# Antibody variants against a DUF5666 domain-containing protein

The target is a DUF5666 domain-containing protein from Nitrospirota.

Target sequence: MAKNGLRFTTTGLFLLTVLWLCSMASAKDQEPFHVLGTVTSIDAKHIEVKTAKGSVVSLLLTKQVKYKNKGNPKSLDPPAVGDRVIIEASKDEKNKKVIATVVHYSAMRNAPPSR

Starting antibody Fv, numbered sequentially along each chain: VH: QVQLVQSGAEVKKPGSSVKVSCKASGGTFSNHYLHWVRQAPGQGLEYLGYIYPILDEINYNEKFKGRVTITADKSTSTAYMELSSLRSEDTAVYYCARIQPPLSGPGGSYWGQGTMVTVSS VL: DVVMTQSPLSLPVTLGQPASISCRSSQSLQESDVYAFFYWFQQRPGQSPRRLIYKESNRSSGVPDRFSGSGSGTDFTLKISRVEAEDVGVYYCMQSLELVLTFGQGTKLEIK

The two are predicted to dock like this:
């Protein structure tokens, strides 16, 4: 190993370096983005959103998803079909899936009764 | 730091087209809305439209629909705005801007340096 | 379509004095749509716009605390507690609706 620092004959070190670089690239591919539109369907595992241009985007719902209702901020309920939403999403490039992380909408239904 | 660098100034004749480029650096490209805004001399800001590359979504201000074309090249992190059938009133500085909704955080707001387009006979 | 109306359009101010700029939207931003966001931008002479305020009252990073935003619904205000020479420029309110941007007419701040 006289001339080339990390050199040639340390195949294991080269592989570890490549794996480290791949991990950094994979982390950058998971930056959040936004999906805007109207809910066309929703169930326990998926939400579908029609964008202003008419395209339908399907997103996965996980147990970690957060619902934020501007019209009733204390509610944890999901949106309904017909609600306008902004969804913070991430893309899982490995499985080519779009995952909803936070779903923003505004509805007044299920507001606590005032007494 | 995110930078948006636009192509240089252009002088155009009426009836021609112009294509302005906007190259992004210092972050990701495809997952950000990129807006186009213009400003005629001594006037306010006027919206043209946006592109959102990750969803292949494009939206235009109806005033310019049919004359404006917005595109992106993900491989070079560059967006383009082309305005056709140019008139003297299209003389303006054209900006690209990255403006994100401030949902879970403040969102980003970054503007290119502007591209002066002069339309004269 | 949302219309953003600024007042005044021209604002001459003595150095060290306060300044106030109003913006009214034709629709309520907080009650009408999840997509509506409100911003204040500053454009210094010969420069691109920069964001001063987001979500009505939150200062962007690097904005001096002499700038403050307030308001809700349809009425919004940008205040400068003590105007400095570097504050010369045009100020725009802006609303996004489905990320389609709508600007006020601009308020030109000058030192008199």
């Amino acid at each position: 190993m006289a001339k080339n620092g990390l050199r040639f004959t340390t195949t294991g070190l080269f592989l570890l370096t490549v794996l480290w670089l791949c991990s950094m690239a994979s982390a950058k591919d998971q930056e959040p983005f936004h999906v805007l539109g109207t809910v066309t369907s929703i169930d326990a595992k998926h939400i579908e959103v029609k964008t202003a241009k008419g395209s339908v985007v399907s997103l996965l719902l996980t147990k970690q998803v957060k619902y934020k209702n501007k019209g009733n901020p204390k509610s944890l309920d999901p949106p309904a079909v017909g609600d306008r939403v902004i969804i913070e999403a991430s893309k899982d490039e490995k499985n080519k899936k779009v995952i909803a992380t936070v779903v923003h909408y505004s509805a007044m239904r299920n507001a606590p009764p005032s007494r | 730091q995110v930078q948006l660098v636009q192509s240089g100034a252009e002088v155009k004749k009426p009836g021609s087209s112009v294509k302005v480029s906007c190259k992004a650096s210092g972050g990701t490209f495809s997952n950000h809305y990129l807006h186009w805004v213009r400003q005629a001399p001594g006037q306010g800001l006027e919206y043209l439209g946006y592109i959102y590359p990750i969803l292949d979504e494009i939206n235009y201000n109806e005033k310019f629909k049919g004359r404006v074309t917005i595109t992106a090249d993900k491989s070079t992190s560059t967006a383009y705005m082309e305005l056709s059938s140019l008139r003297s009133e299209d003389t303006a500085v054209y900006y690209c801007a990255r403006i994100q909704p401030p949902l879970s955080g403040p969102g980003g707001s970054y503007w290119g340096q502007g591209t002066m387009v002069t339309v004269s006979s | 379509d949302v219309v953003m109306t600024q007042s005044p359009l021209s604002l001459p101010v003595t150095l060290g004095q306060p300044a106030s700029i109003s913006c009214r939207s034709s629709q309520s931003l907080q009650e009408s749509d999840v997509y509506a966001f409100f911003y204040w931008f500053q454009q210094r002479p010969g420069q691109s716009p920069r964001r001063l305020i987001y979500k009505e009252s939150n200062r962007s990073s690097g904005v001096p605390d002499r700038f403050s935003g307030s308001g809700s619904g349809t009425d919004f205000t940008l205040k400068i507690s003590r105007v400095e020479a570097e504050d010369v420029g045009v100020y725009y309110c802006m609303q996004s609706l489905e990320l389609v941007l709508t600007f006020g007419q601009g308020t030109k701040l000058e030192i008199k």

All structures and binding effects here are computational predictions, not experimental measurements.

Trial 1. Heavy-chain T28R + light-chain L97Y scores far above the starting design and becomes the reference. In CDR-H1, R28 still lies against target E31, hydrogen-bonds to it through its own backbone, and also reaches the backbone of target K28. Heavy-chain H32 gains a bond to target E31, while heavy-chain N31 trades the backbone of target P32 for that of E31. In CDR-L3, L97 grazes target R84, whereas Y97 makes no lasting contact. The richer network around target E31 may explain the gain, but neither change is tested alone.

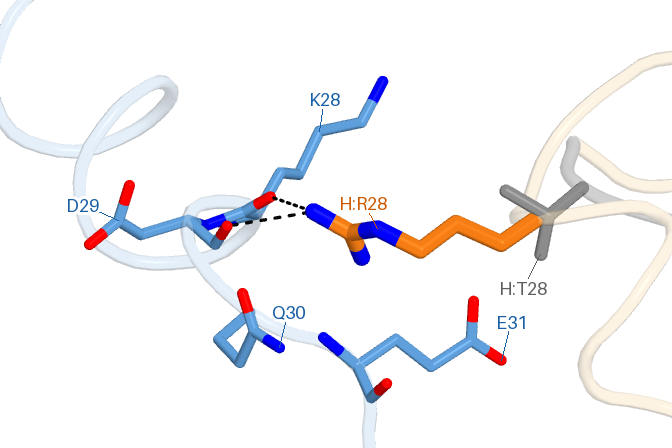
Heavy-chain T28R beside target K28, D29 and E31, with the old side chain gray, the new one orange and target residues blue. Only one of the repeated predictions is pictured each time, with dashes for its possible hydrogen bonds; only those that persist from model to model count as bonds in the text.

Trial 2. Heavy-chain E57D + P102L + L103Y brings a large predicted loss and is dropped. In CDR-H2, D57 replaces packing against target K53 with a salt bridge, but heavy-chain N59 loses its hydrogen bond to that lysine. In CDR-H3, L102 gives up the proline's contacts with target L36 and I86, while Y103 keeps target I86 but loses H34 and H104. Poorer seating of this loop probably outweighs the new charge pair.

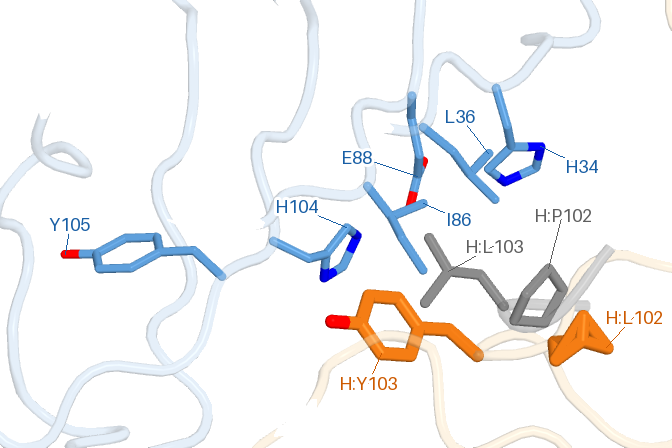
Heavy-chain P102L + L103Y with target H34, L36, I86 and H104.

Trial 3. Light-chain Y35M scores level with the reference, which is retained. This CDR-L1 tyrosine rests on target L36, R84, V85 and I86 and hydrogen-bonds to the backbone of G37 and V85. Methionine forfeits those bonds but covers much the same patch, and light-chain Y97 gains a bond to target R84. A long, flexible, nonpolar side chain appears to be an adequate substitute.

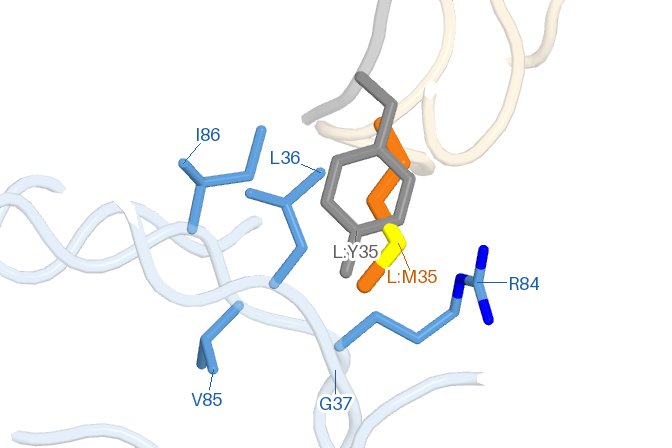
Light-chain Y35M with target L36, G37, R84, V85 and I86.

Trial 4. Heavy-chain L55F + I58V + L103F is a much poorer predicted binder and is set aside. In the reference, CDR-H2 residue L55 meets target F33, I58 brushes target K53, and CDR-H3 residue L103 fits against target H34, I86 and H104. The variant cannot be placed reliably on the target, so its contacts are unknown. Two rigid rings may fit badly where leucines sit, though this is conjecture.

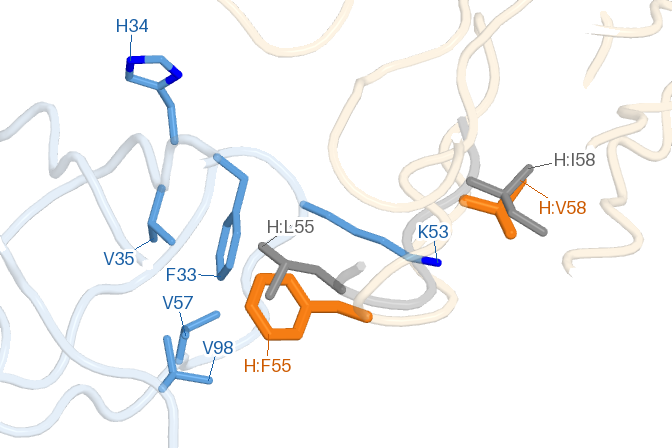
Heavy-chain L55F + I58V with target F33, V35, K53 and V57.

Trial 5. Heavy-chain N31F + light-chain D33G + light-chain L99V scores far below the reference and is not kept. Beforehand, heavy-chain N31 bonds to the backbone of target E31 and touches F33, light-chain D33 engages target K70, and light-chain L99 meets target A52 and K53. No dependable binding arrangement emerges afterward. Phenylalanine lacks asparagine's hydrogen-bonding amide, glycine can loosen a loop, and valine has less reach than leucine, so any of the three could contribute.

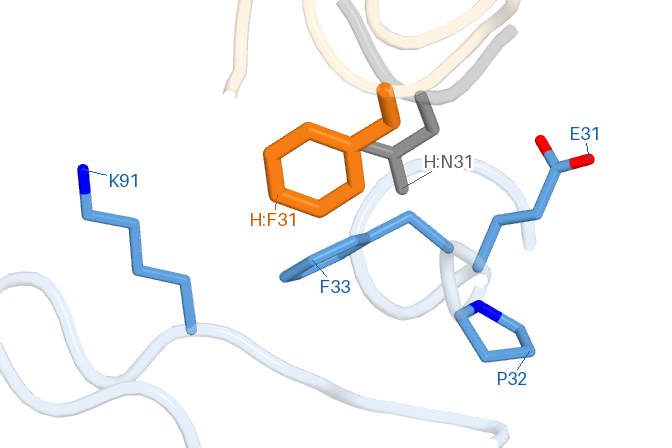
Heavy-chain N31F with target E31, P32, F33 and K91.

Trial 6. Heavy-chain L55K + N59V gives a large predicted loss, and the reference stands. These CDR-H2 changes put a charge where leucine contacts target F33 and remove the amide that hydrogen-bonds to target K53. Each plausibly mismatches its partner, but the modelled complex is too uncertain to show new contacts.

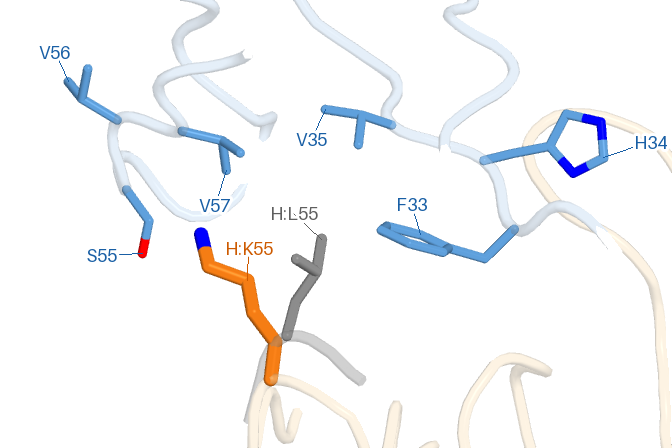
Heavy-chain L55K, laid onto the earlier design's pose, with target F33, V35 and V57.

Trial 7. Light-chain Y35V scores far below the reference and is discarded. Valine keeps neither the tyrosine's packing across target L36, R84, V85 and I86 nor its backbone bonds, and neighboring light-chain V34 loses target Y105. New contacts elsewhere, including a salt bridge from heavy-chain R28 to target D29, do not compensate. Since methionine is tolerated here, the likely problem is that valine is too short to reach these strands.

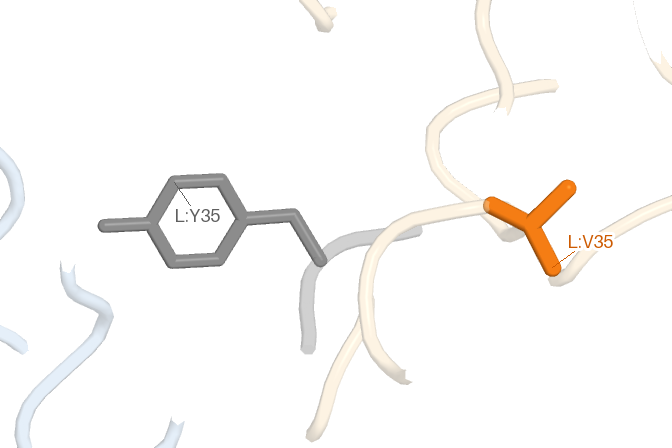
Light-chain Y35V, with the old binder laid onto the new pose and no target residue drawn.

Trial 8. Heavy-chain Y52L leaves predicted binding about the same and is not adopted. The CDR-H2 tyrosine lies against target F33 and bonds to the backbone of H34, whereas leucine only skims H34. Heavy-chain Y33 now packs against target H34 and bonds to its backbone, which may explain why the change costs so little.

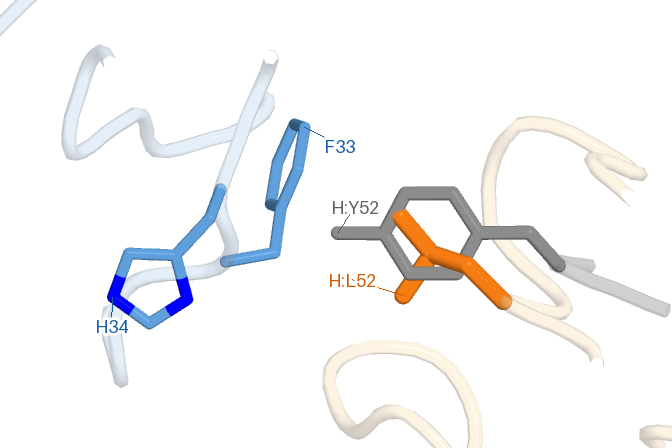
Heavy-chain Y52L with target F33 and H34.

Trial 9. Light-chain S96M yields a predicted gain and is carried into the reference. Neither residue at this CDR-L3 position holds a contact with the target. Elsewhere, heavy-chain L55 gains target V35 and heavy-chain L103 and S104 engage target E88, while some heavy-chain contacts with target F33 and K53 disappear. The effect seems indirect, perhaps through a shift in how the loops sit.

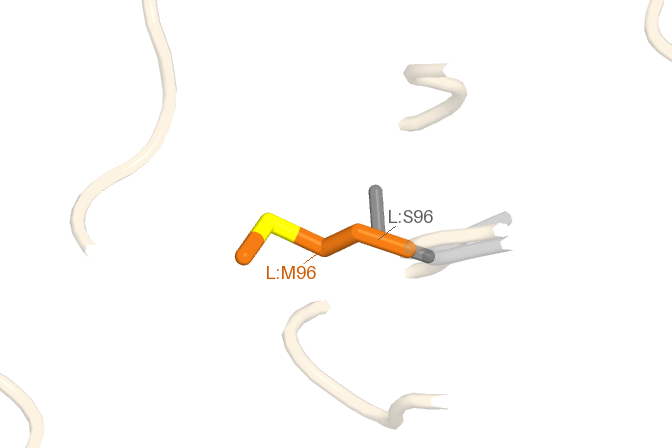
Light-chain S96M, with the old binder laid onto the new pose and no target residue near enough to draw.

Trial 10. Heavy-chain Q100D + heavy-chain L103T + light-chain L99M is a better predicted binder and becomes the reference. In CDR-H3, T103 preserves the leucine's packing against target H34, I86, E88 and H104 and adds hydrogen bonds to H34 and E88. Heavy-chain position 100 has no persistent target contact before or after, and light-chain M99 touches target L36 more lightly than leucine does. A small hydroxyl-bearing residue suits this partly polar site, making threonine a plausible contributor, although its effect is not isolated.

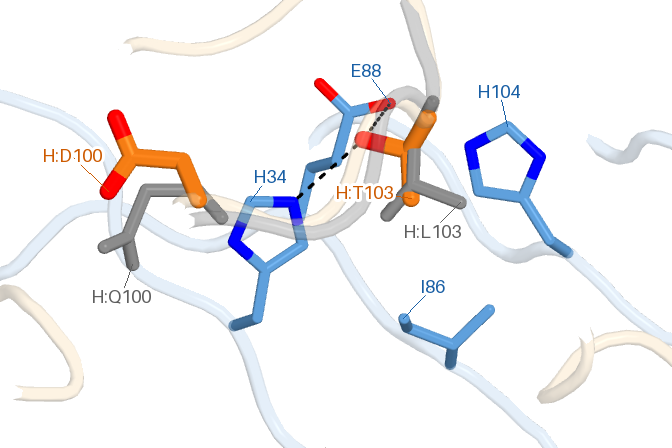
Heavy-chain Q100D + L103T with target H34, I86, E88 and H104.

Trial 11. Heavy-chain Y52R + heavy-chain T103I + light-chain E31M produces a large predicted loss and is rejected. Heavy-chain R52 keeps the bond to the backbone of target H34 but loses the ring's packing. Heavy-chain I103 cannot form threonine's bonds to target H34 and E88, and adjacent S104 loses its backbone bond to E88. Light-chain M31 gains a backbone bond to target K70, apparently too little to offset the thinner contacts around target H34 and E88.

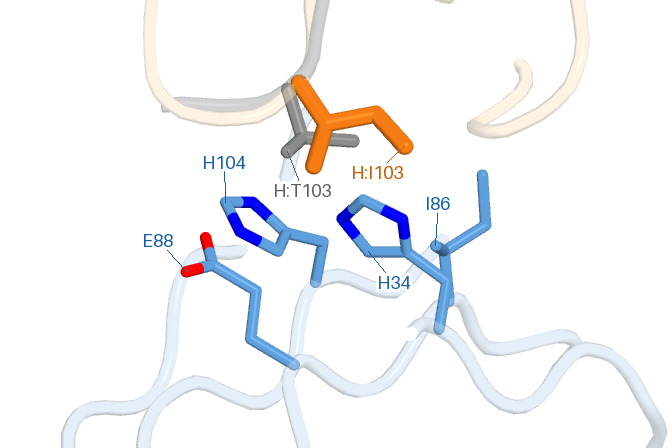
Heavy-chain T103I with target H34, I86, E88 and H104.

Trial 12. Heavy-chain P101I + light-chain Y35F scores on a par with the reference, which stays. Heavy-chain I101 contacts target H34 and I86, as proline does. Light-chain F35 covers the tyrosine's patch without bonding to the backbone of target G37 and V85. As with methionine, coverage seems to matter more than the hydroxyl.

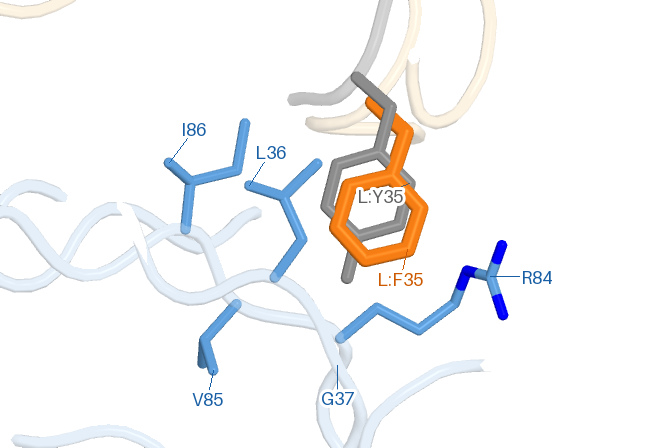
Light-chain Y35F with target L36, G37, R84, V85 and I86.

Trial 13. Heavy-chain R28N makes no appreciable difference to predicted binding, and arginine is kept. Asparagine gives up both the salt bridge to target D29 and the contacts with E31. The contacts do not explain this tolerance, which cautions against crediting trial 1 to arginine alone.

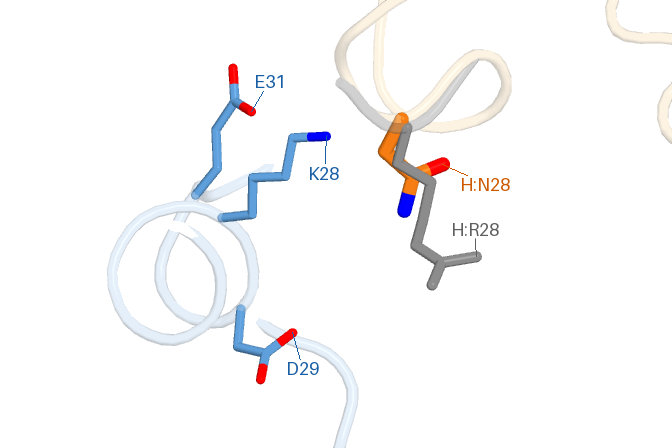
Heavy-chain R28N with target K28, D29 and E31.

Trial 14. Light-chain Y97L scores about even with the reference and is not carried forward. Restoring the starting leucine removes a hydrogen bond to target R84, while light-chain Y35 and M99 gain packing against target G37 and L36, respectively, and heavy-chain N59 meets target K53. The bond appears dispensable in this setting.

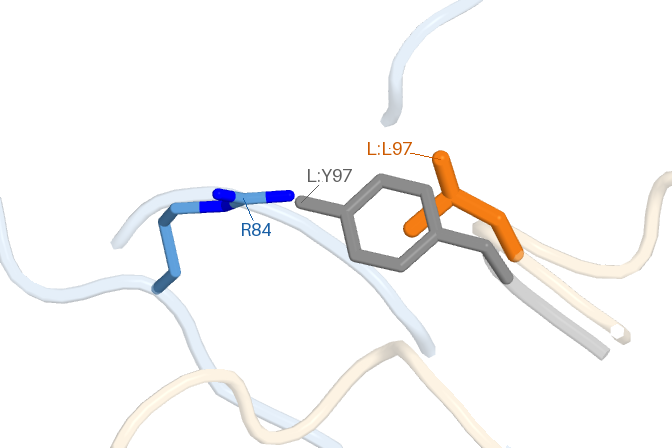
Light-chain Y97L with target R84.

The best design overall comes from trial 10 and scores far above the start, with a confidently predicted interface. It carries heavy-chain T28R + Q100D + L103T and light-chain S96M + L97Y + L99M.

Final sequence: VH: QVQLVQSGAEVKKPGSSVKVSCKASGGRFSNHYLHWVRQAPGQGLEYLGYIYPILDEINYNEKFKGRVTITADKSTSTAYMELSSLRSEDTAVYYCARIDPPTSGPGGSYWGQGTMVTVSS VL: DVVMTQSPLSLPVTLGQPASISCRSSQSLQESDVYAFFYWFQQRPGQSPRRLIYKESNRSSGVPDRFSGSGSGTDFTLKISRVEAEDVGVYYCMQMYEMVLTFGQGTKLEIK

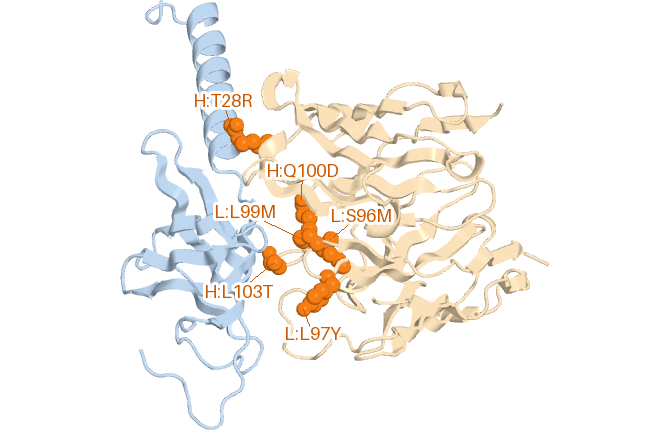
The final complex, with the target pale blue, the binder pale orange and side chains that differ from the start as orange spheres.

The predictions favor a binder that covers the target's strands and bonds to the polar groups on them. Light-chain position 35 needs an aromatic or long nonpolar side chain over target L36, R84 and I86. Small hydroxyl-bearing residues suit heavy-chain 103, facing target H34 and E88, and 104, facing E88. Methionine is favored over serine at light-chain 96, although it makes no steady contact. Around this center, heavy-chain N31 and H32 bond to target E31, and light-chain E98 pairs with target R84. Heavy-chain 28, 52 and 101 and light-chain 97 each tolerate an alternative.

The clearest thing to avoid is a short side chain such as valine at light-chain 35. On weaker evidence from combined changes, the predictions also disfavor aromatic residues or isoleucine at heavy-chain 103, leucine at heavy-chain 102, and phenylalanine or lysine at heavy-chain 55.